The target is a murein L,D-transpeptidase from an unclassified Okeania.

Target sequence: MKTFLLLTNTGKLDYTGCNILKLEYVKDSEPVDSIHCCSGAPGRQFFRKGCDSWARSLEPLPEGQWYVDDIVWAGDTDVFDAYQIWSSGIGPVTIPLEYVGPEETDRSAIEIHIDWNSRYSPGTAGCIGIYSIEDMKKLVEWLRESDPRDLFVDWELGSCPISAE

Starting nanobody sequence: QVQLVETGGGLVQPGGSLRLSCTASGFIFEVYGMNWVRQAPGKGLEWLSSINNEGGRTTYADSVKGRFTISRDNAKNTLYLQMNSLQPDDTAVYFCARGVFVGGELEPDNWGQGTQVTVSS

Folding the sequences together gives this model.
Amino acid sequence: MKTFLLLTNTGKLDYTGCNILKLEYVKDSEPVDSIHCCSGAPGRQFFRKGCDSWARSLEPLPEGQWYVDDIVWAGDTDVFDAYQIWSSGIGPVTIPLEYVGPEETDRSAIEIHIDWNSRYSPGTAGCIGIYSIEDMKKLVEWLRESDPRDLFVDWELGSCPISAE
Amino acid sequence: QVQLVETGGGLVQPGGSLRLSCTASGFIFEVYGMNWVRQAPGKGLEWLSSINNEGGRTTYADSVKGRFTISRDNAKNTLYLQMNSLQPDDTAVYFCARGVFVGGELEPDNWGQGTQVTVSS
Repeated sequence: MKTFLLLTNTGKLDYTGCNILKLEYVKDSEPVDSIHCCSGAPGRQFFRKGCDSWARSLEPLPEGQWYVDDIVWAGDTDVFDAYQIWSSGIGPVTIPLEYVGPEETDRSAIEIHIDWNSRYSPGTAGCIGIYSIEDMKKLVEWLRESDPRDLFVDWELGSCPISAE
Repeated sequence: QVQLVETGGGLVQPGGSLRLSCTASGFIFEVYGMNWVRQAPGKGLEWLSSINNEGGRTTYADSVKGRFTISRDNAKNTLYLQMNSLQPDDTAVYFCARGVFVGGELEPDNWGQGTQVTVSS
């Protein structure tokens, strides 16, 4: 059984100027569902391999393989609760990601979370921002159903250039 | 930039064999399903075979089942088609394609330029 998540760029922009990304749920090597999301800040939509991606760049997470860690719930419950978001600004869940390769990267502390504050602070610092609680519920259902631990981020880039743009 | 490059086509006599290769670059090859399709002169596209991302599941059109074998080497970013017992009606341009074959319609998001296979006495 080959179950994983695949993140690609749709080529379209959201209303803030971030690229709309597609997060696909692949179960038994078949794409079975997807949600839209974003990564990085407006004006920083530069898609890079790990070798060209810098800490604090505010750019989308780099291309490569990522490990999908356990769901982290805000508070003491595994139920979606909008009030937990107000206490931290993030929530009700996060899914930490760890870069695996094949390159090396300076990017760390990347996770998947709901982007509640998109009007005031559009985009993310590099995390995968889910547009709605409904879509985050879908993602949680995928994680609970088959426990996909691999996320592949494919920006369709070539070899690492000396000067990535 | 996604590239798929087919090689291994040529002229072969009826009953002969050929092995086609498709070298992929510009994307993470091992996370996508791959397909072979062909187009005979003056005809539409015909799906031949599909293989899942790790190679554990293959499917074939009835017209080639038992004669053609799809395989992949993810370490080499290469898709293969072994073609045996070739007949003149196998003459076509053969394409590899990335994507999922659904409901008898090919929904590729990328494919190559093709390689010509001609089966003639």

All structures and binding changes here come from computer predictions, with nothing measured at the bench.

## Position 27

What does F27I, a swap in the binder's CDR1, do to the starting design? The mutant ranks better and becomes the parent. F27 only grazes target D154, while I27 grazes both D154 and E156. Such faint contacts do not explain the gain, though the smaller, branched side chain may help the loop settle.

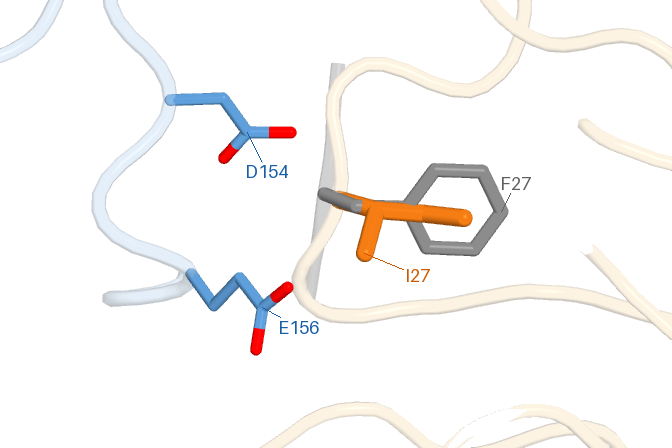
F27I beside target D154 and E156, with the old side chain in gray, the new one in orange and the target's residues in blue. The close-ups each come from a single predicted structure, whose polar contacts are dashed; some don't hold up in repeat predictions, and the text doesn't count them.

## Position 57

Can a ring stand in for a charge in CDR2, as in R57Y? The mutant ranks far worse, so the parent stays. Binder R57 lies against target E30 and forms a salt bridge with it, whereas the tyrosine version cannot be placed on the target with confidence. A neutral ring has no charge to pair with glutamate, and its rigid bulk may fit poorly as well.

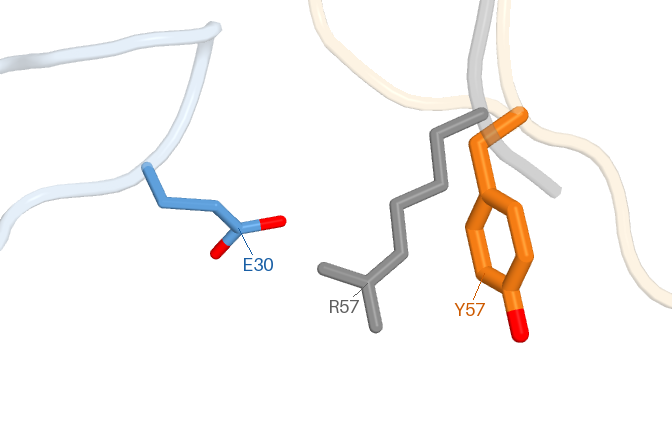
R57Y beside target E30.

## Position 54

What about E54L, also in CDR2? The predicted effect is strongly negative, and the swap is dropped. Binder E54 rests against target M1 and K2 and hydrogen-bonds to their backbone. Leucine's side chain cannot accept hydrogen bonds, which may be why no reliable binding mode emerges. The start of the target chain seems to suit a polar partner here.

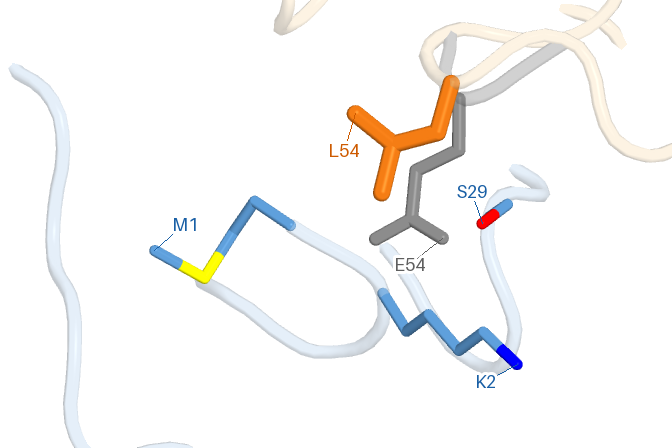
E54L laid onto the parent's pose, with target M1, K2 and S29.

## Positions 27 and 57

Suppose I27F restores the CDR1 phenylalanine while R57S shortens the CDR2 arginine: what follows? This mutant underperforms in silico and is set aside. Binder position 27 brushes target D154 and E156 either way, but S57 loses the salt bridge to target E30 and finds no lasting replacement. Binder N53 and E54 also lose hydrogen bonds to the backbone of target M1, and binder V31 leaves target L6, although the N53 backbone gains a bond to target S29.

The missing charge plausibly hurts, but phenylalanine at 27 is already the lower-ranked choice, so serine cannot take all the blame.

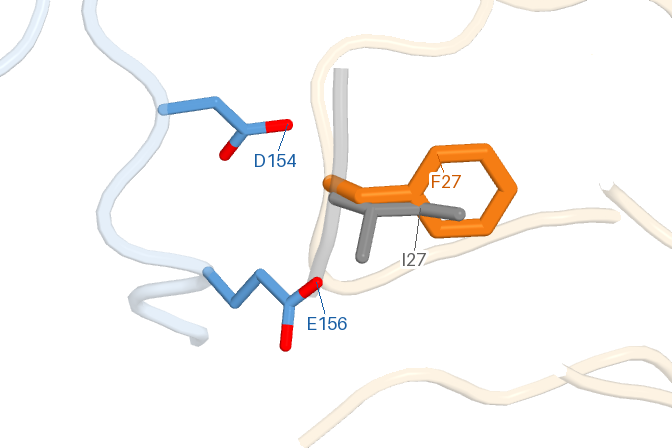
I27F beside target D154 and E156.

## Positions 33 and 110

Is there room for aromatic rings from G33W in CDR1 and N110Y in CDR3? The mutant outperforms the parent in silico, and both swaps carry forward. Neither old residue keeps a steady contact with the target. Now W33 lies against target S29 and hydrogen-bonds to its backbone, while Y110 leans on target E156 and hydrogen-bonds to it. Both side chains combine a broad surface with a hydrogen-bond donor, which probably suits these polar loops.

Elsewhere, binder N52 gains a hydrogen bond to target S29, and binder F101 meets target E30. In exchange, binder Y32, N53 and E54 give up contacts with target L6, M1 and K2, respectively. The credit belongs to the pair, since neither swap is tested alone.

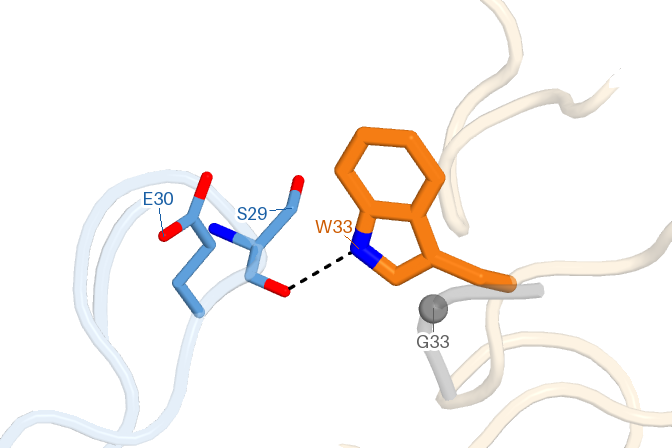
G33W beside target S29 and E30.

## Positions 54 and 108

How does the new parent take E54D in CDR2 together with P108L in CDR3? The result ranks worse, and neither swap is kept. Binder E54 reaches target M1 and bonds to its backbone, but the shorter D54 bonds to target S29 instead. Binder N52 loses its hold on S29, and W33 shifts its packing from S29 to target E30. New contacts from binder Y32 to target L6 and from the F101 backbone to target K22 evidently do not compensate.

Position 108 has no lasting target contact in either form. The shorter reach at 54 is thus a reasonable suspect, though removing a proline could also reshape CDR3.

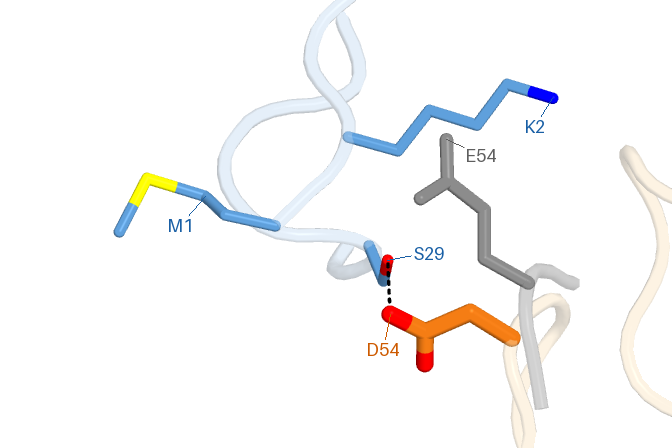
E54D with target M1, K2 and S29.

## Positions 31 and 32

What happens when the CDR1 neighbors change through V31L and Y32M? The predicted effect is large and negative, leaving the parent in place. Binder V31 sits against the rings of target F4 and F152, and Y32 touches and hydrogen-bonds to target D154. The mutant's placement is uncertain. Leucine may crowd the aromatic patch, and methionine lacks the hydroxyl that suits aspartate, so either could be responsible.

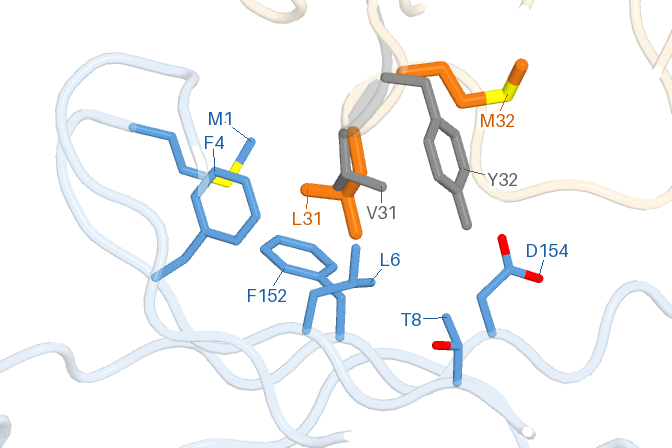
V31L and Y32M laid onto the parent's pose, with target residues including F4, L6, F152 and D154.

## Positions 26 and 31

And if V31L comes with a different CDR1 swap, G26Q? This mutant also ranks far worse and is discarded. Binder G26 only skims target D154 and the loop from E156 to G158, while V31 meets target F4 and F152. No dependable complex shows where their replacements go. The recurrence of V31L suggests that the aromatic patch prefers compact valine, but glycine 26 may also allow a backbone shape that glutamine resists.

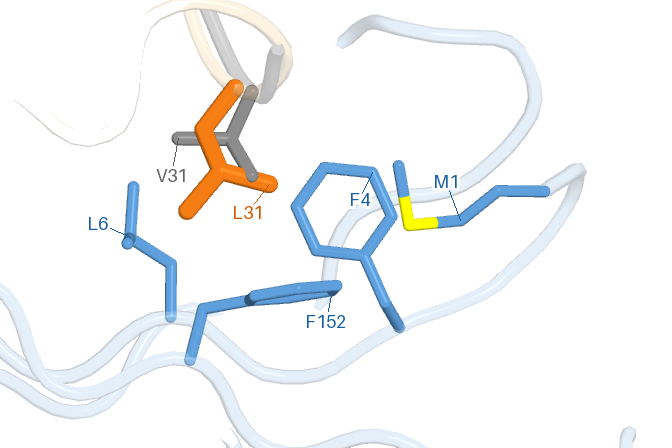
V31L laid onto the parent's pose, with target M1, F4, L6 and F152.

## Positions 98 and 110

What comes of making CDR3 more acidic with R98E and Y110E? The mutant underperforms badly in silico, and the parent stands. Both original residues engage target E156, R98 through a salt bridge and Y110 through a hydrogen bond and packing. The mutant has no trustworthy pose, but repulsion is a likely cause, since the swaps put negative charges where the parent faces a glutamate.

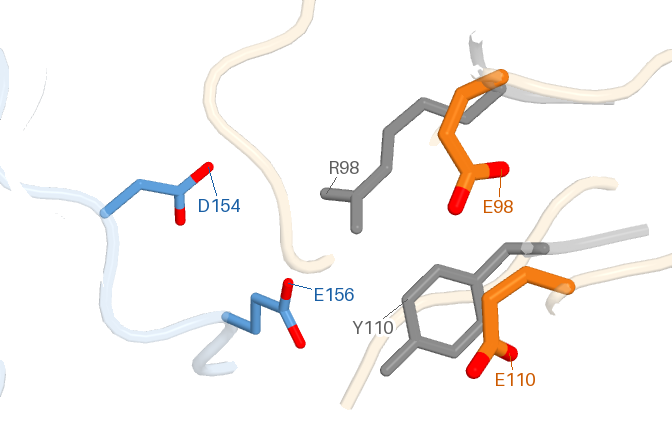
R98E and Y110E laid onto the parent's pose, with target D154 and E156.

## Positions 52 and 110

Does it help to add a ring in CDR2 with N52F and remove one from CDR3 with Y110T? The pair ranks far worse and goes no further. In the parent, N52 touches and hydrogen-bonds to target S29, and Y110 does the same with target E156. Phenylalanine has no polar group for the serine, and threonine is probably too short for the glutamate. With the mutant's position unresolved and both swaps made together, their shares of the loss are unknown.

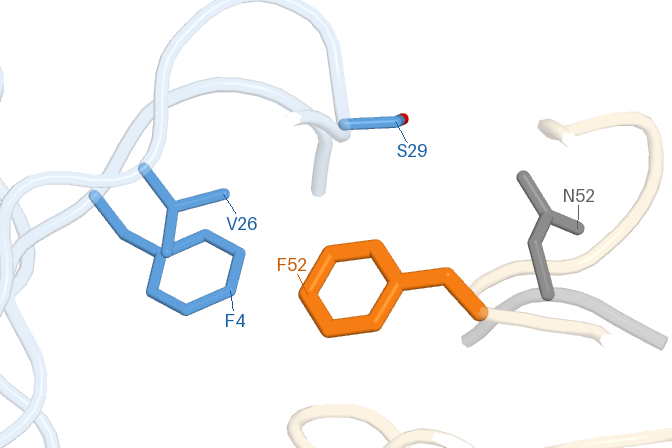
N52F with target F4, V26 and S29.

## Position 33

Would a smaller ring serve in CDR1, as in W33H? The predicted effect is sharply negative, so tryptophan stays. W33 covers target S29 and bonds to its backbone, whereas the histidine mutant finds no convincing fit. Lost contact cannot be the whole story, because earlier parents dock with only glycine here. Histidine may bring a polar ring into the interface without reaching a partner.

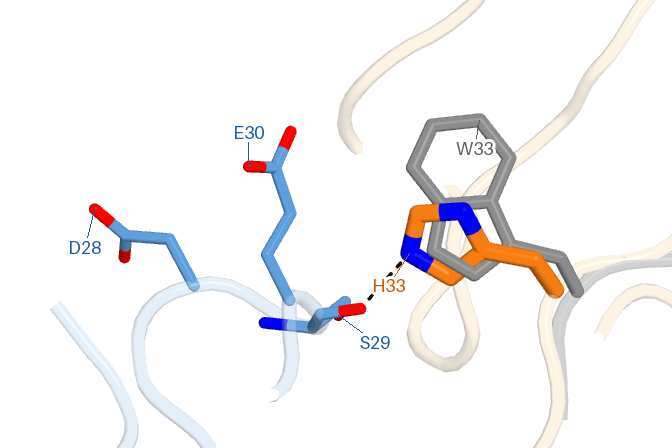
W33H with target D28, S29 and E30.

## Positions 28 and 52

Where do I28G in CDR1 and N52T in CDR2 leave the design? It ranks far below the parent, which is retained. Binder I28 rests on target F152 and D154, and its backbone hydrogen-bonds to D154. Glycine removes that side chain and may loosen the backbone, while threonine may miss the bond that N52 makes to target S29. These remain inferences, as the mutant's modelled complex is too uncertain to read.

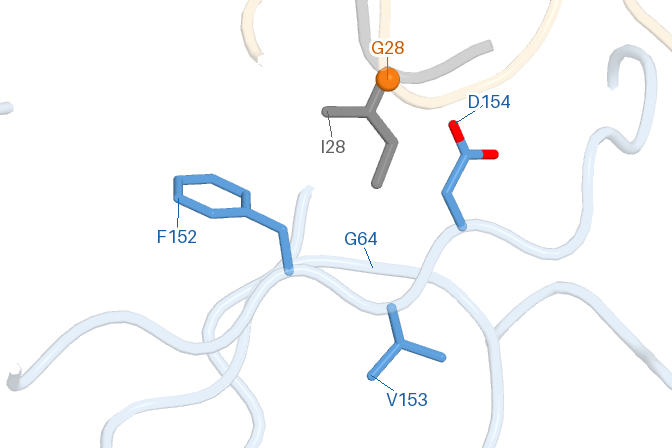
I28G laid onto the parent's pose, with target G64, F152, V153 and D154.

## Positions 28 and 54

What if position 28 grows instead, with I28F accompanied by E54L? The mutant heavily underperforms in silico and is not carried on. The parent's contacts, I28 with target F152 and D154 and E54 with target M1, give way to an unsettled pose. E54L alone produces a large drop in an earlier parent and could account for this one, so little can be concluded about phenylalanine at 28.

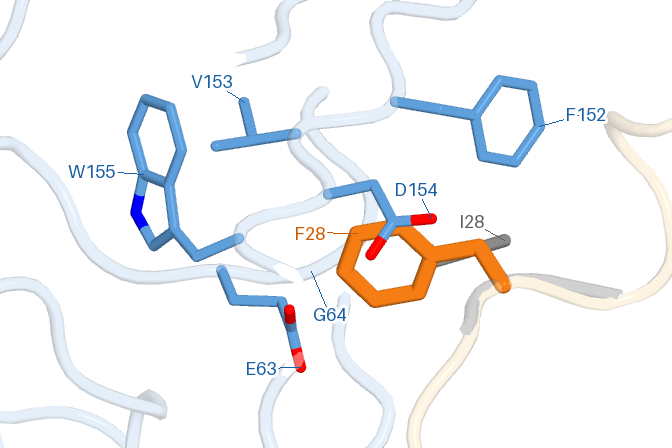
I28F laid onto the parent's pose, with target residues including F152, V153, D154 and W155.

## Positions 27 and 28

How much do the conservative CDR1 swaps I27V and I28L matter? Their predicted effect is strongly negative, and both isoleucines remain. Binder I27 is at the fringe of target D154 and E156, while I28 sits directly on the strand carrying F152 and D154. The mutant cannot be positioned reliably. Leucine branches farther from the backbone than isoleucine, so shape at 28 may matter as much as hydrophobicity, although no swap there is tested alone.

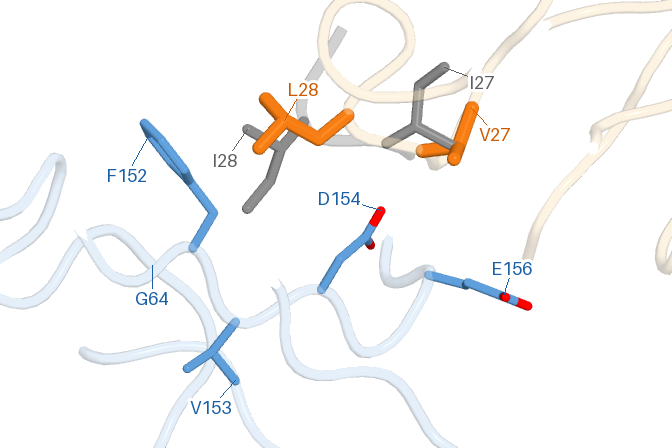
I27V and I28L with target G64, F152, V153, D154 and E156.

## Positions 53 and 110

What is the effect of removing polar groups with N53V in CDR2 and Y110F in CDR3? The mutant ranks worse, and the parent is unchanged. V53 touches target F4 and S29 but lacks the hydrogen bond that N53 makes to S29. F110 no longer holds target E156, suggesting that the tyrosine hydroxyl keeps the ring in place.

Binder N52 also lets go of S29, W33 moves its packing to target E30, and E54 picks up target K2. The lost hydrogen bonds probably outweigh the added packing, though the cost cannot be divided between the swaps.

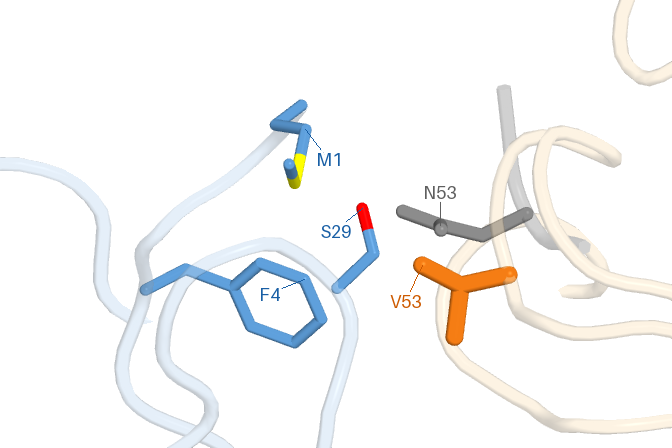
N53V with target M1, F4 and S29.

## Positions 30 and 56

What if the binder loses an acid in CDR1 through E30M and gains one in CDR2 through G56D? This mutant ranks far better and becomes the parent. Binder E30 has only glancing contact with target M1 and F152, whereas M30 settles against F152, a natural match of flexible hydrophobic chain and aromatic ring. G56 has no steady partner, but D56 forms a salt bridge with target K2.

Nearby, binder N53 regains its bond to the backbone of target M1, and E54 again lies against K2. Each swap adds a plausible interaction, and neither can claim the gain alone.

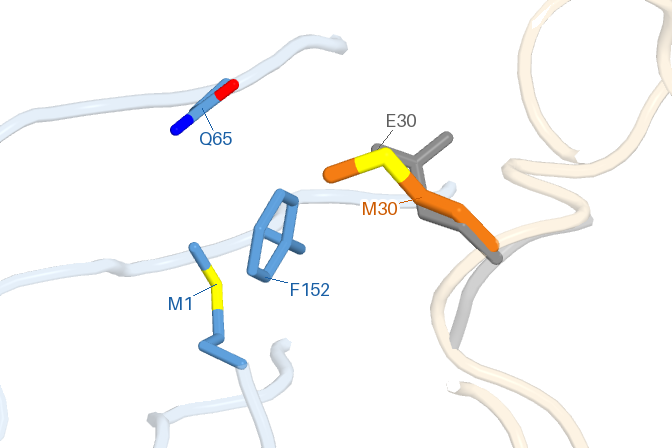
Binder swap E30M with target M1, Q65 and F152.

## Position 53

How does this parent respond to N53I alone in CDR2? The mutant underperforms in silico, so asparagine is kept. N53 hydrogen-bonds to target S29 and the backbone of M1. I53 instead presses against target F4 and S29, bonding to S29 through its own backbone. Meanwhile, binder E54 loses its packing against M1 and K2, and D56 loses its salt bridge. In keeping with the valine mutant, a polar residue seems preferable here, perhaps because it aligns CDR2 for its neighbors.

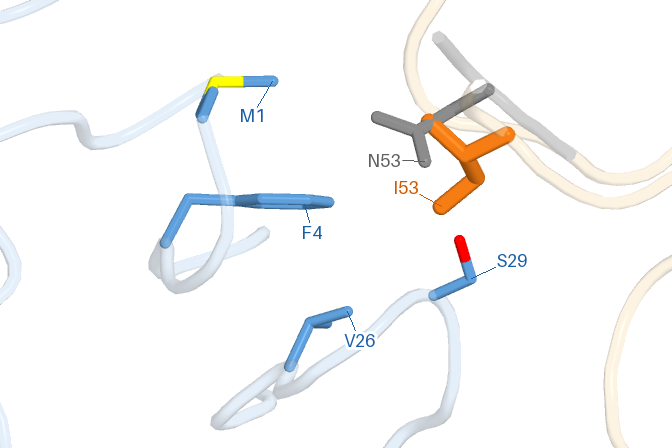
N53I with target M1, F4, V26 and S29.

## What the target wants

The best design overall carries F27I, E30M, G33W, G56D and N110Y. It ranks far better than the start, and its interface is predicted with confidence.

Final sequence: QVQLVETGGGLVQPGGSLRLSCTASGIIFMVYWMNWVRQAPGKGLEWLSSINNEGDRTTYADSVKGRFTISRDNAKNTLYLQMNSLQPDDTAVYFCARGVFVGGELEPDYWGQGTQVTVSS

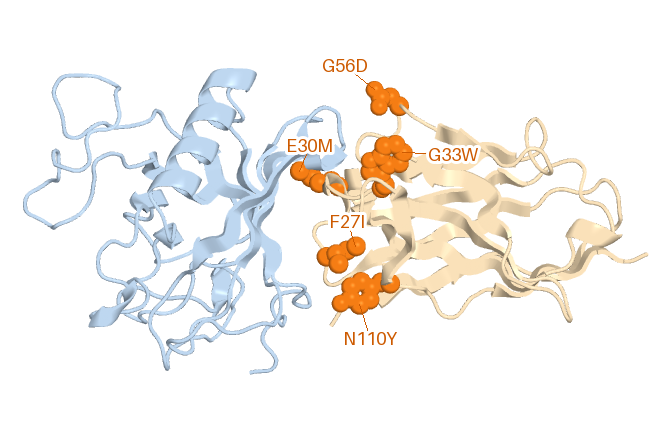
The final complex, with the target in pale blue, the binder in pale orange and the side chains that differ from the start as orange spheres.

On the strands bearing target F4, F152 and D154, the predictions favor closely fitted hydrophobic side chains from CDR1: I28, M30 and V31. Binder Y32 and the I28 backbone add hydrogen bonds to D154. Around target M1 and S29, they favor hydrogen-bonding side chains with the appropriate reach, namely binder W33, N52, N53 and E54.

The target's charged residues are best matched, in these models, by opposite charges. Binder D56 faces target K2, R57 faces target E30 with F101 packed alongside, and R98 faces target E156, supported by the hydroxyl of Y110.

The predictions disfavor acids facing target E156, hydrophobic replacements for the polar CDR2 contacts, and histidine in place of binder W33. Even conservative swaps at binder positions 28 and 31 call for caution, although that evidence comes only from paired changes.